# Mutating a nanobody against glutaredoxin

Our target is a glutaredoxin from Gammaproteobacteria.

Target sequence: MKILEKIKNQISSNNIIIYMKGSPNNPKCGFSSKAVKIISYYTNKFVYIDVLENENIRSFLPQYSHWPTFPQIWINGKFIGGCDIIVKMFNNGELKKMINNKK

Starting nanobody, numbered sequentially rather than by an antibody scheme: EVQLVESGGGLVQAGGSLRLSCVASGITLGIFPAAWYRQPPGNERDWVATIGGDSIFYADSVKGRFTVSRDNAKNTLYLQMNSLEPEDTATYYCWDSIYNIWGQGTLVTVSS

In silico complex, binder last:
């Protein structure tokens, strides 16, 4: 129905969801590539949405998150941020804790 | 036990400046996305600005006039508001993405 309801359902239904340009095996931008590599280091249990194949999500997710760039990483319904935040969490060990404490 | 508390609102003349503070307790703001919103009287809550990691984003209506910043040592989010206009009159709220919580708000009134 409405694209924002679809986005809310995707976020609530998946422990880890990555909105990215391209796919994990064929990323289409360096920021998406780096973010997905870091998540993949800790887990293979995540969902992705390729926003280049989903124009309506690409347009409306930034309105919902008020974050205009991709990738966007959502864990347990929470907006974690983009590539720069994932890199910082990887380096300080907090990403491992957040992924492993997914209850 | 987790809360955000905004302060710094008040009455100011058009063209003036205010700095709002949002102090977090029970959580660490850290690097995660946090934002300012505002609700003009009788209207819906509008997004103002977001800060996260090294990134900062502003609504078009406030670009160049407002600056968001964060002081992690004080666990505080700031909104510096310059060149204020009557249309900026609103209750200003801060928001945290990790806990999805809002403060109680601080009223800003800009008089002509």
């Amino acid at each position: 129905m409405k694209i924002l309801e679809k986005i809310k359902n995707q976020i609530s239904s998946n422990n880890i969801i990555i909105y990215m340009k391209g796919s994990p095996n064929n990323p289409k931008c360096g920021f998406s590539s780096k973010a997905v590599k870091i998540i993949s280091y800790y887990t293979n249990k995540f969902v992705y949405i390729d926003v280049l194949e989903n124009e309506n999500i690409r347009s409306f997710l930034p309105q919902y998150s008020h974050w205009p760039t991709f990738p966007q990483i959502w864990i347990n319904g929470k907006f974690i941020g983009g590539c720069d935040i994932i890199v910082k969490m990887f380096n300080n060990g907090e990403l491992k804790k957040m992924i492993n404490n997914k209850k | 036990e987790v809360q955000l508390v905004e302060s710094g609102g008040g009455l100011v003349q058009a063209g003036g400046s205010l700095r709002l503070s949002c102090v977090a307790s029970g959580i660490t703001l850290g690097i995660f996305p946090a934002a300012w919103y505002r609700q003009p009287p009788g209207n819906e809550r509008d997004w103002v600005a977001t800060i996260g990691g090294d990134s900062i984003f502003y609504a078009d209506s406030v670009k160049g006039r407002f600056t968001v910043s964060r002081d992690n040592a004080k666990n505080t989010l700031y909104l510096q508001m310059n060149s204020l206009e009557p249309e900026d009159t609103a209750t200003y709220y801060c928001w945290d993405s990790i806990y999805n919580i809002w403060g109680q708000g601080t009223l800003v009134t800009v008089s002509s």

Every structure and binding effect we discuss is computed; none has been measured.

## 1. S97D/I98Y

We begin in the nanobody's CDR3 with S97D/I98Y. S97 hydrogen-bonds to the backbone of target F79, and I98 rests against target K78.

Computed binding goes down sharply, and the variant has no reliable placement on the target. Aspartate may be a poor partner for that backbone, or tyrosine may be too bulky, but we cannot separate the two effects.

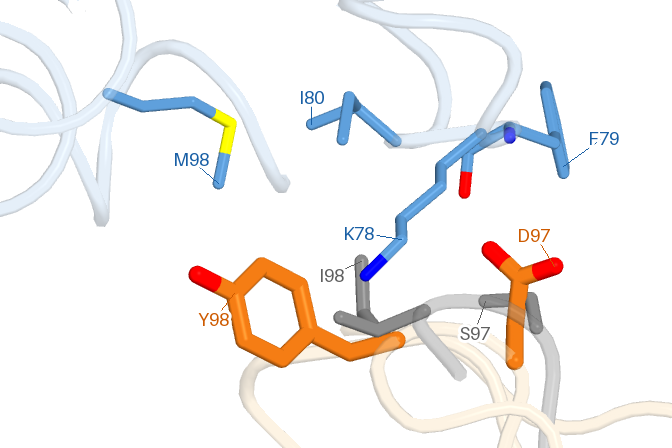
S97D/I98Y near target K78, F79, I80 and M98, with old side chains gray, new ones orange and target residues blue. Only one of the repeated predictions is pictured each time, with dashes for its possible hydrogen bonds; the description keeps to bonds found in a majority of the models.

## 2. G53H/S97Q

Now take G53H/S97Q. G53, in CDR2, grazes target D84, I85 and K88, while S97 has its bond to the target's F79 backbone.

This pair is predicted to be severely damaging. With no trustworthy pose we have no new contacts to read. Both side chains grow, so crowding at either site is plausible.

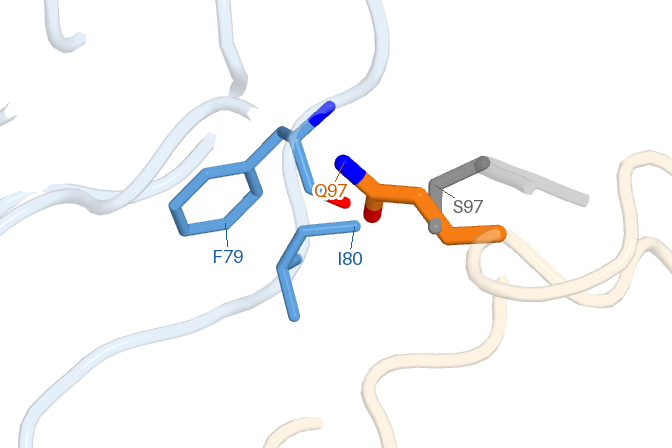
The S97Q mutation beside target F79 and I80.

## 3. I31L/F32P

I31L/F32P takes us to CDR1. I31 lies against target I85 and K88, and F32 covers a hydrophobic patch of target I80, I85, M89 and M98.

The modelled interface improves, and we carry both mutations forward. L31 meets target K88 and M89, while P32 only brushes I80 and I85. Three hydrogen bonds also disappear: from nanobody Y37 to target H66, and from nanobody D54 and S55 to target D84. So the contacts do not explain the gain. Proline may stiffen the loop in a useful shape, though neither mutation is isolated here.

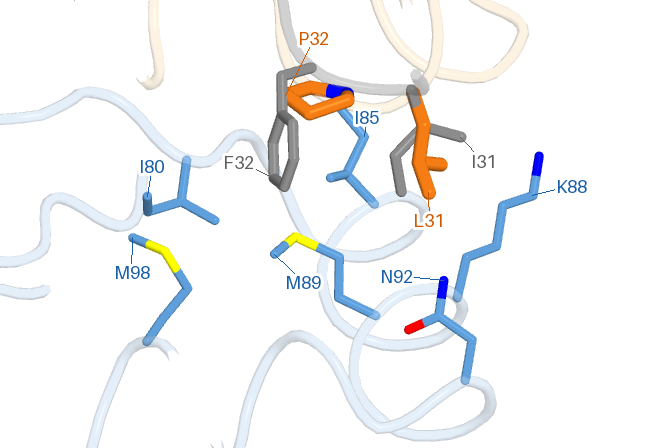
I31L/F32P among target I80, I85, K88, M89, N92 and M98.

## 4. I98L

On this new background, I98L rearranges a CDR3 side chain that now only skims target K78, F79, I80 and M98.

The mutation is predicted to be tolerated, with no clear change, and we keep isoleucine. Leucine does settle against target M98, but trading one aliphatic shape for another apparently adds little.

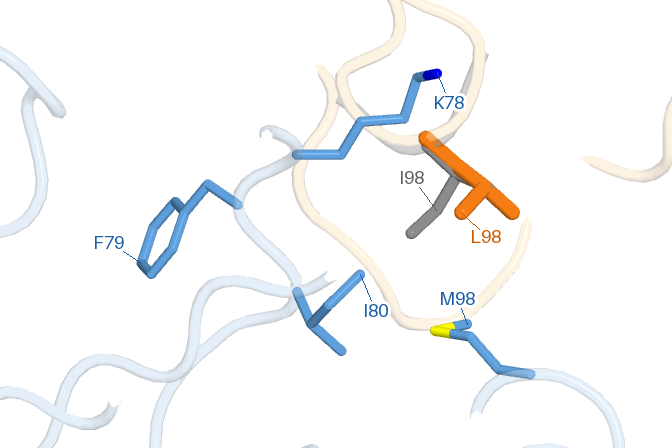
I98L beside target K78, F79, I80 and M98.

## 5. G53S

G53S adds a small polar side chain in CDR2, where the glycine lightly touches target I85 and K88.

We get a large predicted loss and no dependable pose. Since even serine is costly, the loop may need glycine's backbone freedom, or may have no room beside the target helix. Either would also fit the earlier pair containing G53H.

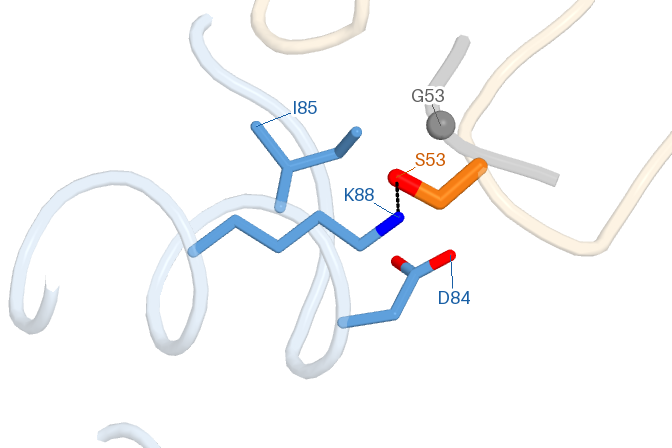
G53S near target D84, I85 and K88.

## 6. G52Y

One residue back, G52Y puts an aromatic ring on a glycine that is just within reach of target W67 and I85.

This is expected to reduce affinity greatly, and no convincing complex emerges. A likely reading is that CDR2 runs too close to the target to accommodate tyrosine.

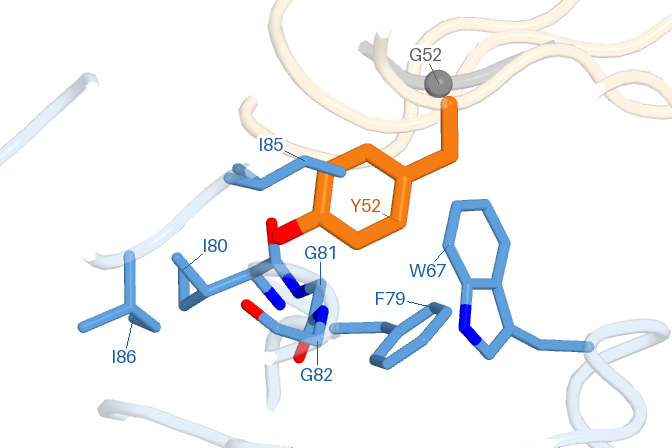
G52Y laid onto the earlier design's pose, with target W67, F79, I80, G81, G82, I85 and I86.

## 7. L31I

L31I restores the starting residue at position 31 while keeping P32. The leucine it replaces contacts target K88 and M89.

Computed binding stays about level, so L31 remains. Isoleucine holds on to K88 and gives up M89. Notice what this suggests about our CDR1 pair: with the two isomers nearly interchangeable, F32P probably supplies most of that predicted gain.

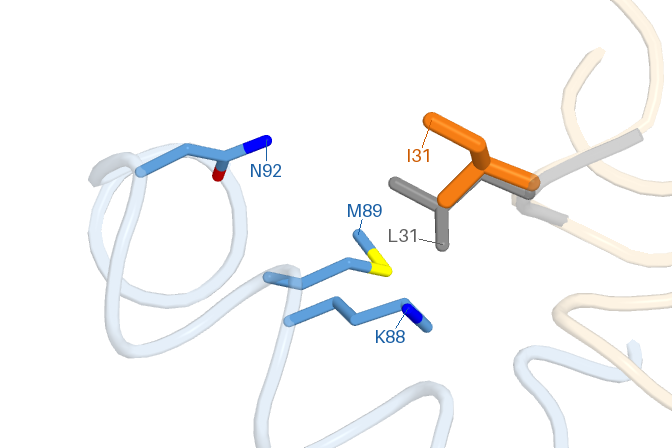
L31I alongside target K88, M89 and N92.

## 8. F57W

Next, F57W enlarges an aromatic residue in CDR2. The phenylalanine sits against target W67 and P68.

The modelled interface deteriorates badly, leaving the binding geometry uncertain. Tryptophan and proline offer good surfaces for an aromatic ring, but the larger indole may not fit where the phenyl ring does.

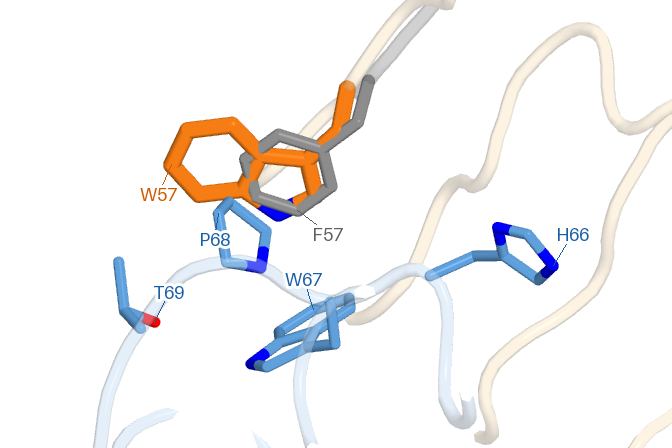
F57W near target H66, W67, P68 and T69.

## 9. F57S

With F57S, that same ring against target W67 and P68 becomes a small hydroxyl side chain.

The predicted loss is large, and the nanobody cannot be placed with confidence. Serine presumably takes away the nonpolar surface covering those residues. Together with F57W, this points to a need for a ring of a particular size.

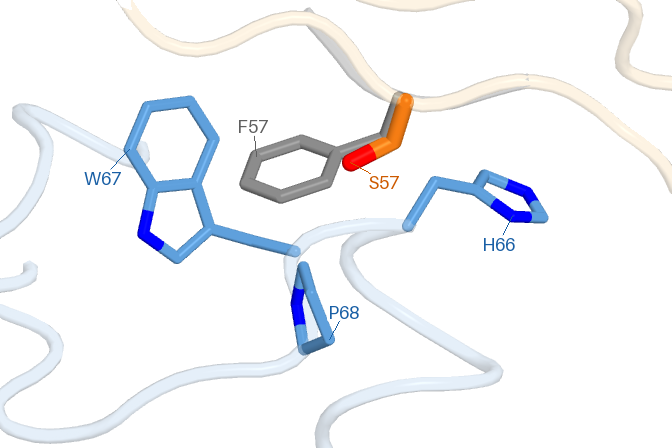
F57S superimposed on the earlier design's pose, beside target H66, W67 and P68.

## 10. N100Q

N100Q lengthens a CDR3 amide by one methylene. The asparagine has no consistent contact with the target.

The change is predicted to be advantageous and joins the best design so far. Q100 hydrogen-bonds to the backbone of target G77 and leans on K78. The extra length probably brings the same chemical group within reach of a partner.

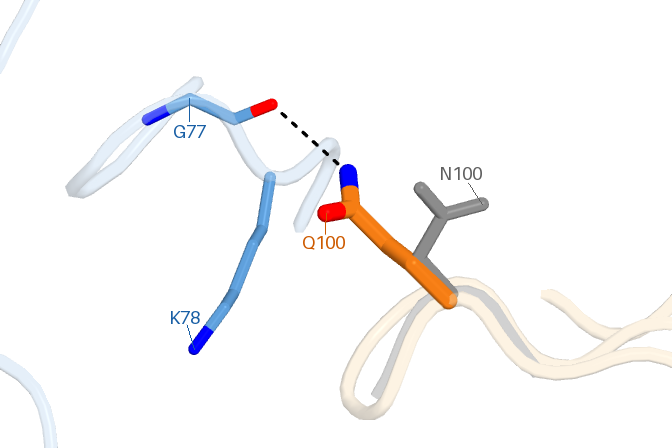
N100Q beside target G77 and K78.

## 11. P33A/I98F

P33A/I98F alters two loops. P33, in CDR1, nestles among target W67, F79, I80, G81 and I85, and I98 now contacts target M98.

Computed binding falls steeply, with no credible pose. Alanine could lose proline's snug fit and rigidity, while phenylalanine could crowd CDR3. We cannot assign the loss to either one.

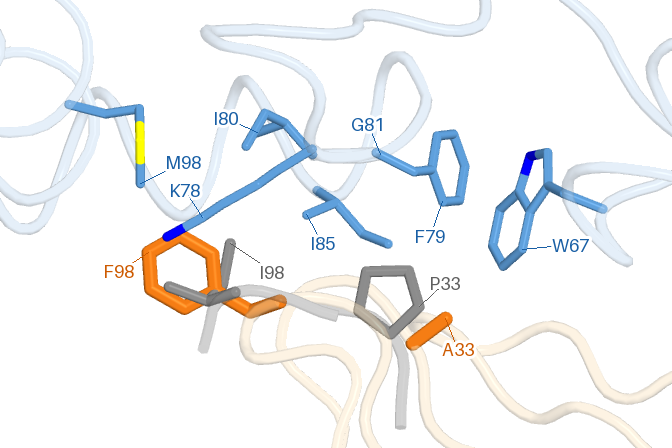
P33A/I98F with target W67, K78, F79, I80, G81, I85 and M98.

## 12. L31W

L31W places a much bigger side chain where leucine lies along target K88 and M89.

It is expected to reduce affinity, and we keep leucine. W31 still touches K88 but loses M89. Isoleucine loses that contact too, without a clear penalty, so the cost more likely comes from accommodating the bulky ring.

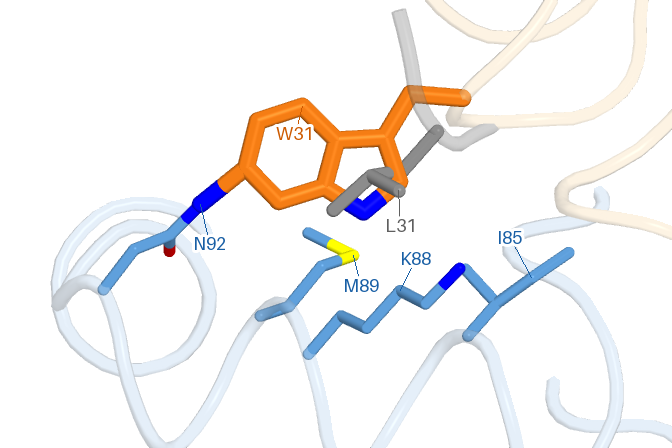
L31W near target I85, K88, M89 and N92.

## 13. I98E

I98E introduces a negative charge in CDR3, replacing the isoleucine that rests on target M98.

Here we have a predicted gain, and E98 is carried forward. It retains the M98 contact and adds a hydrogen bond from its own backbone to target K78. Elsewhere, nanobody P32 closes in on target I80, and framework Y37 on target H66. An acid near lysine may be favorable, but no salt bridge appears, so the benefit may come from a subtle reseating of the nanobody.

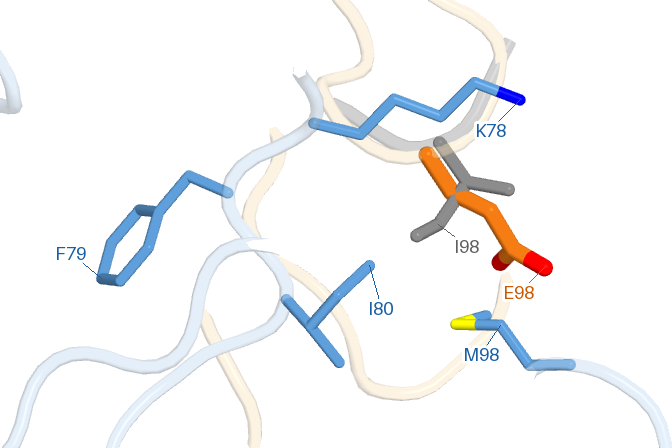
I98E alongside target K78, F79, I80 and M98.

## 14. P32T

P32T exchanges a CDR1 proline, now in contact with target I80 and M89, for threonine.

Computed binding goes down, so proline stays. T32 touches the same two residues, but its neighbor L31 loses target M89. That fits the idea that proline helps by shaping the loop.

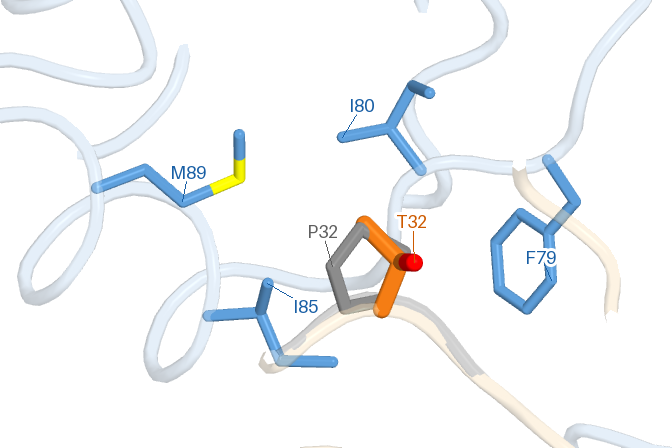
P32T near target F79, I80, I85 and M89.

## 15. P33N/F57I

P33N/F57I changes two nanobody residues that share target W67. P33 also contacts target F79 and I80, and F57 reaches target P68.

The combination is predicted to be highly damaging, and no reliable pose remains. A polar amide may suit this nonpolar surface poorly, and isoleucine lacks a flat ring. Either or both could be responsible.

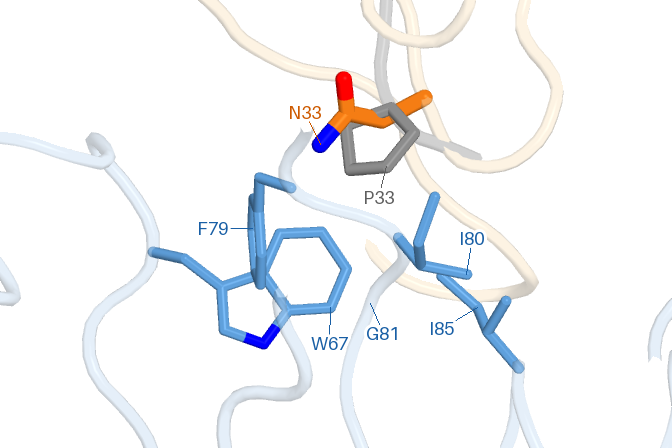
P33N overlaid on the earlier design's pose, among target W67, F79, I80, G81 and I85.

## 16. F57R

F57R offers target W67 and P68 a long, positively charged side chain in place of the phenyl ring.

The modelled interface deteriorates drastically, with no well-defined placement. Arginine can stack on tryptophan in general, but here it apparently cannot reproduce phenylalanine's compact nonpolar fit.

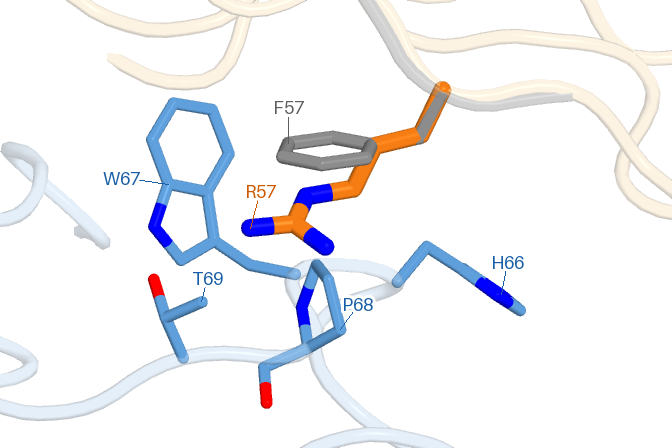
F57R laid onto the earlier design's pose, near target H66, W67, P68 and T69.

## 17. S97L

S97L replaces the CDR3 serine that hydrogen-bonds to the backbone of target F79.

Affinity is expected to drop greatly, and the pose becomes uncertain. Leucine's side chain cannot make that bond and takes more room. The pairs containing S97D and S97Q are also consistent with a need for a small hydroxyl group here.

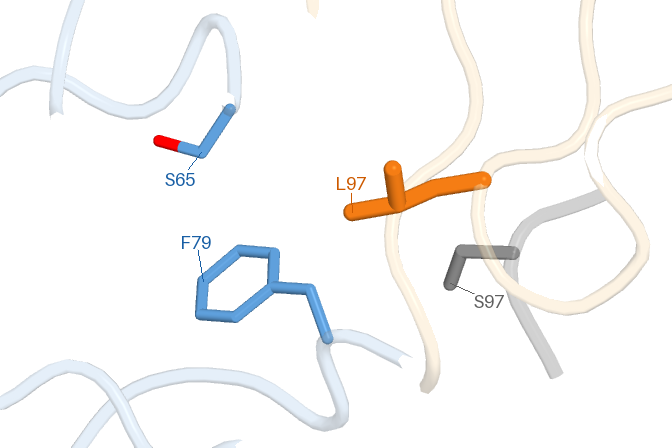
S97L beside target S65 and F79.

## What the predictions favor

The best design overall carries I31L/F32P/I98E/N100Q. Its predicted binding is far better than at the start, and its interface is modelled with confidence.

Final sequence: EVQLVESGGGLVQAGGSLRLSCVASGITLGLPPAAWYRQPPGNERDWVATIGGDSIFYADSVKGRFTVSRDNAKNTLYLQMNSLEPEDTATYYCWDSEYQIWGQGTLVTVSS

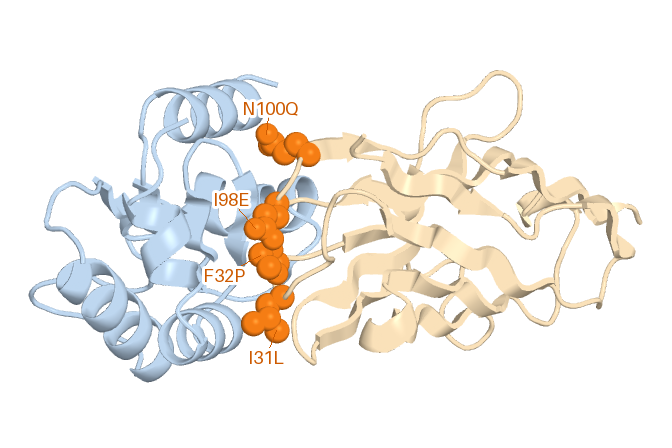
The final complex, with the target pale blue, the nanobody pale orange and side chains that differ from the start as orange spheres.

So what does this target want? In CDR1, the predictions favor leucine or isoleucine at 31 beside target K88, proline at 32 against I80 and M89, and probably proline at 33 against W67, F79 and I80, although we only see that one mutated in pairs. In CDR2, they favor glycines at 52 and 53 and phenylalanine at 57 over target W67 and P68. Nanobody D54 forms a salt bridge with target K88, and framework Y37 and W47 contact target H66, but their importance is untested.

In CDR3, they favor hydrogen bonds along the target's G77 to F79 stretch, through serine at 97, the backbone of glutamate at 98 and glutamine at 100. The changes to avoid, on these predictions, are side chains on those two glycines, a bulky ring at 31, and replacements for P32, F57, S97 or, less certainly, P33.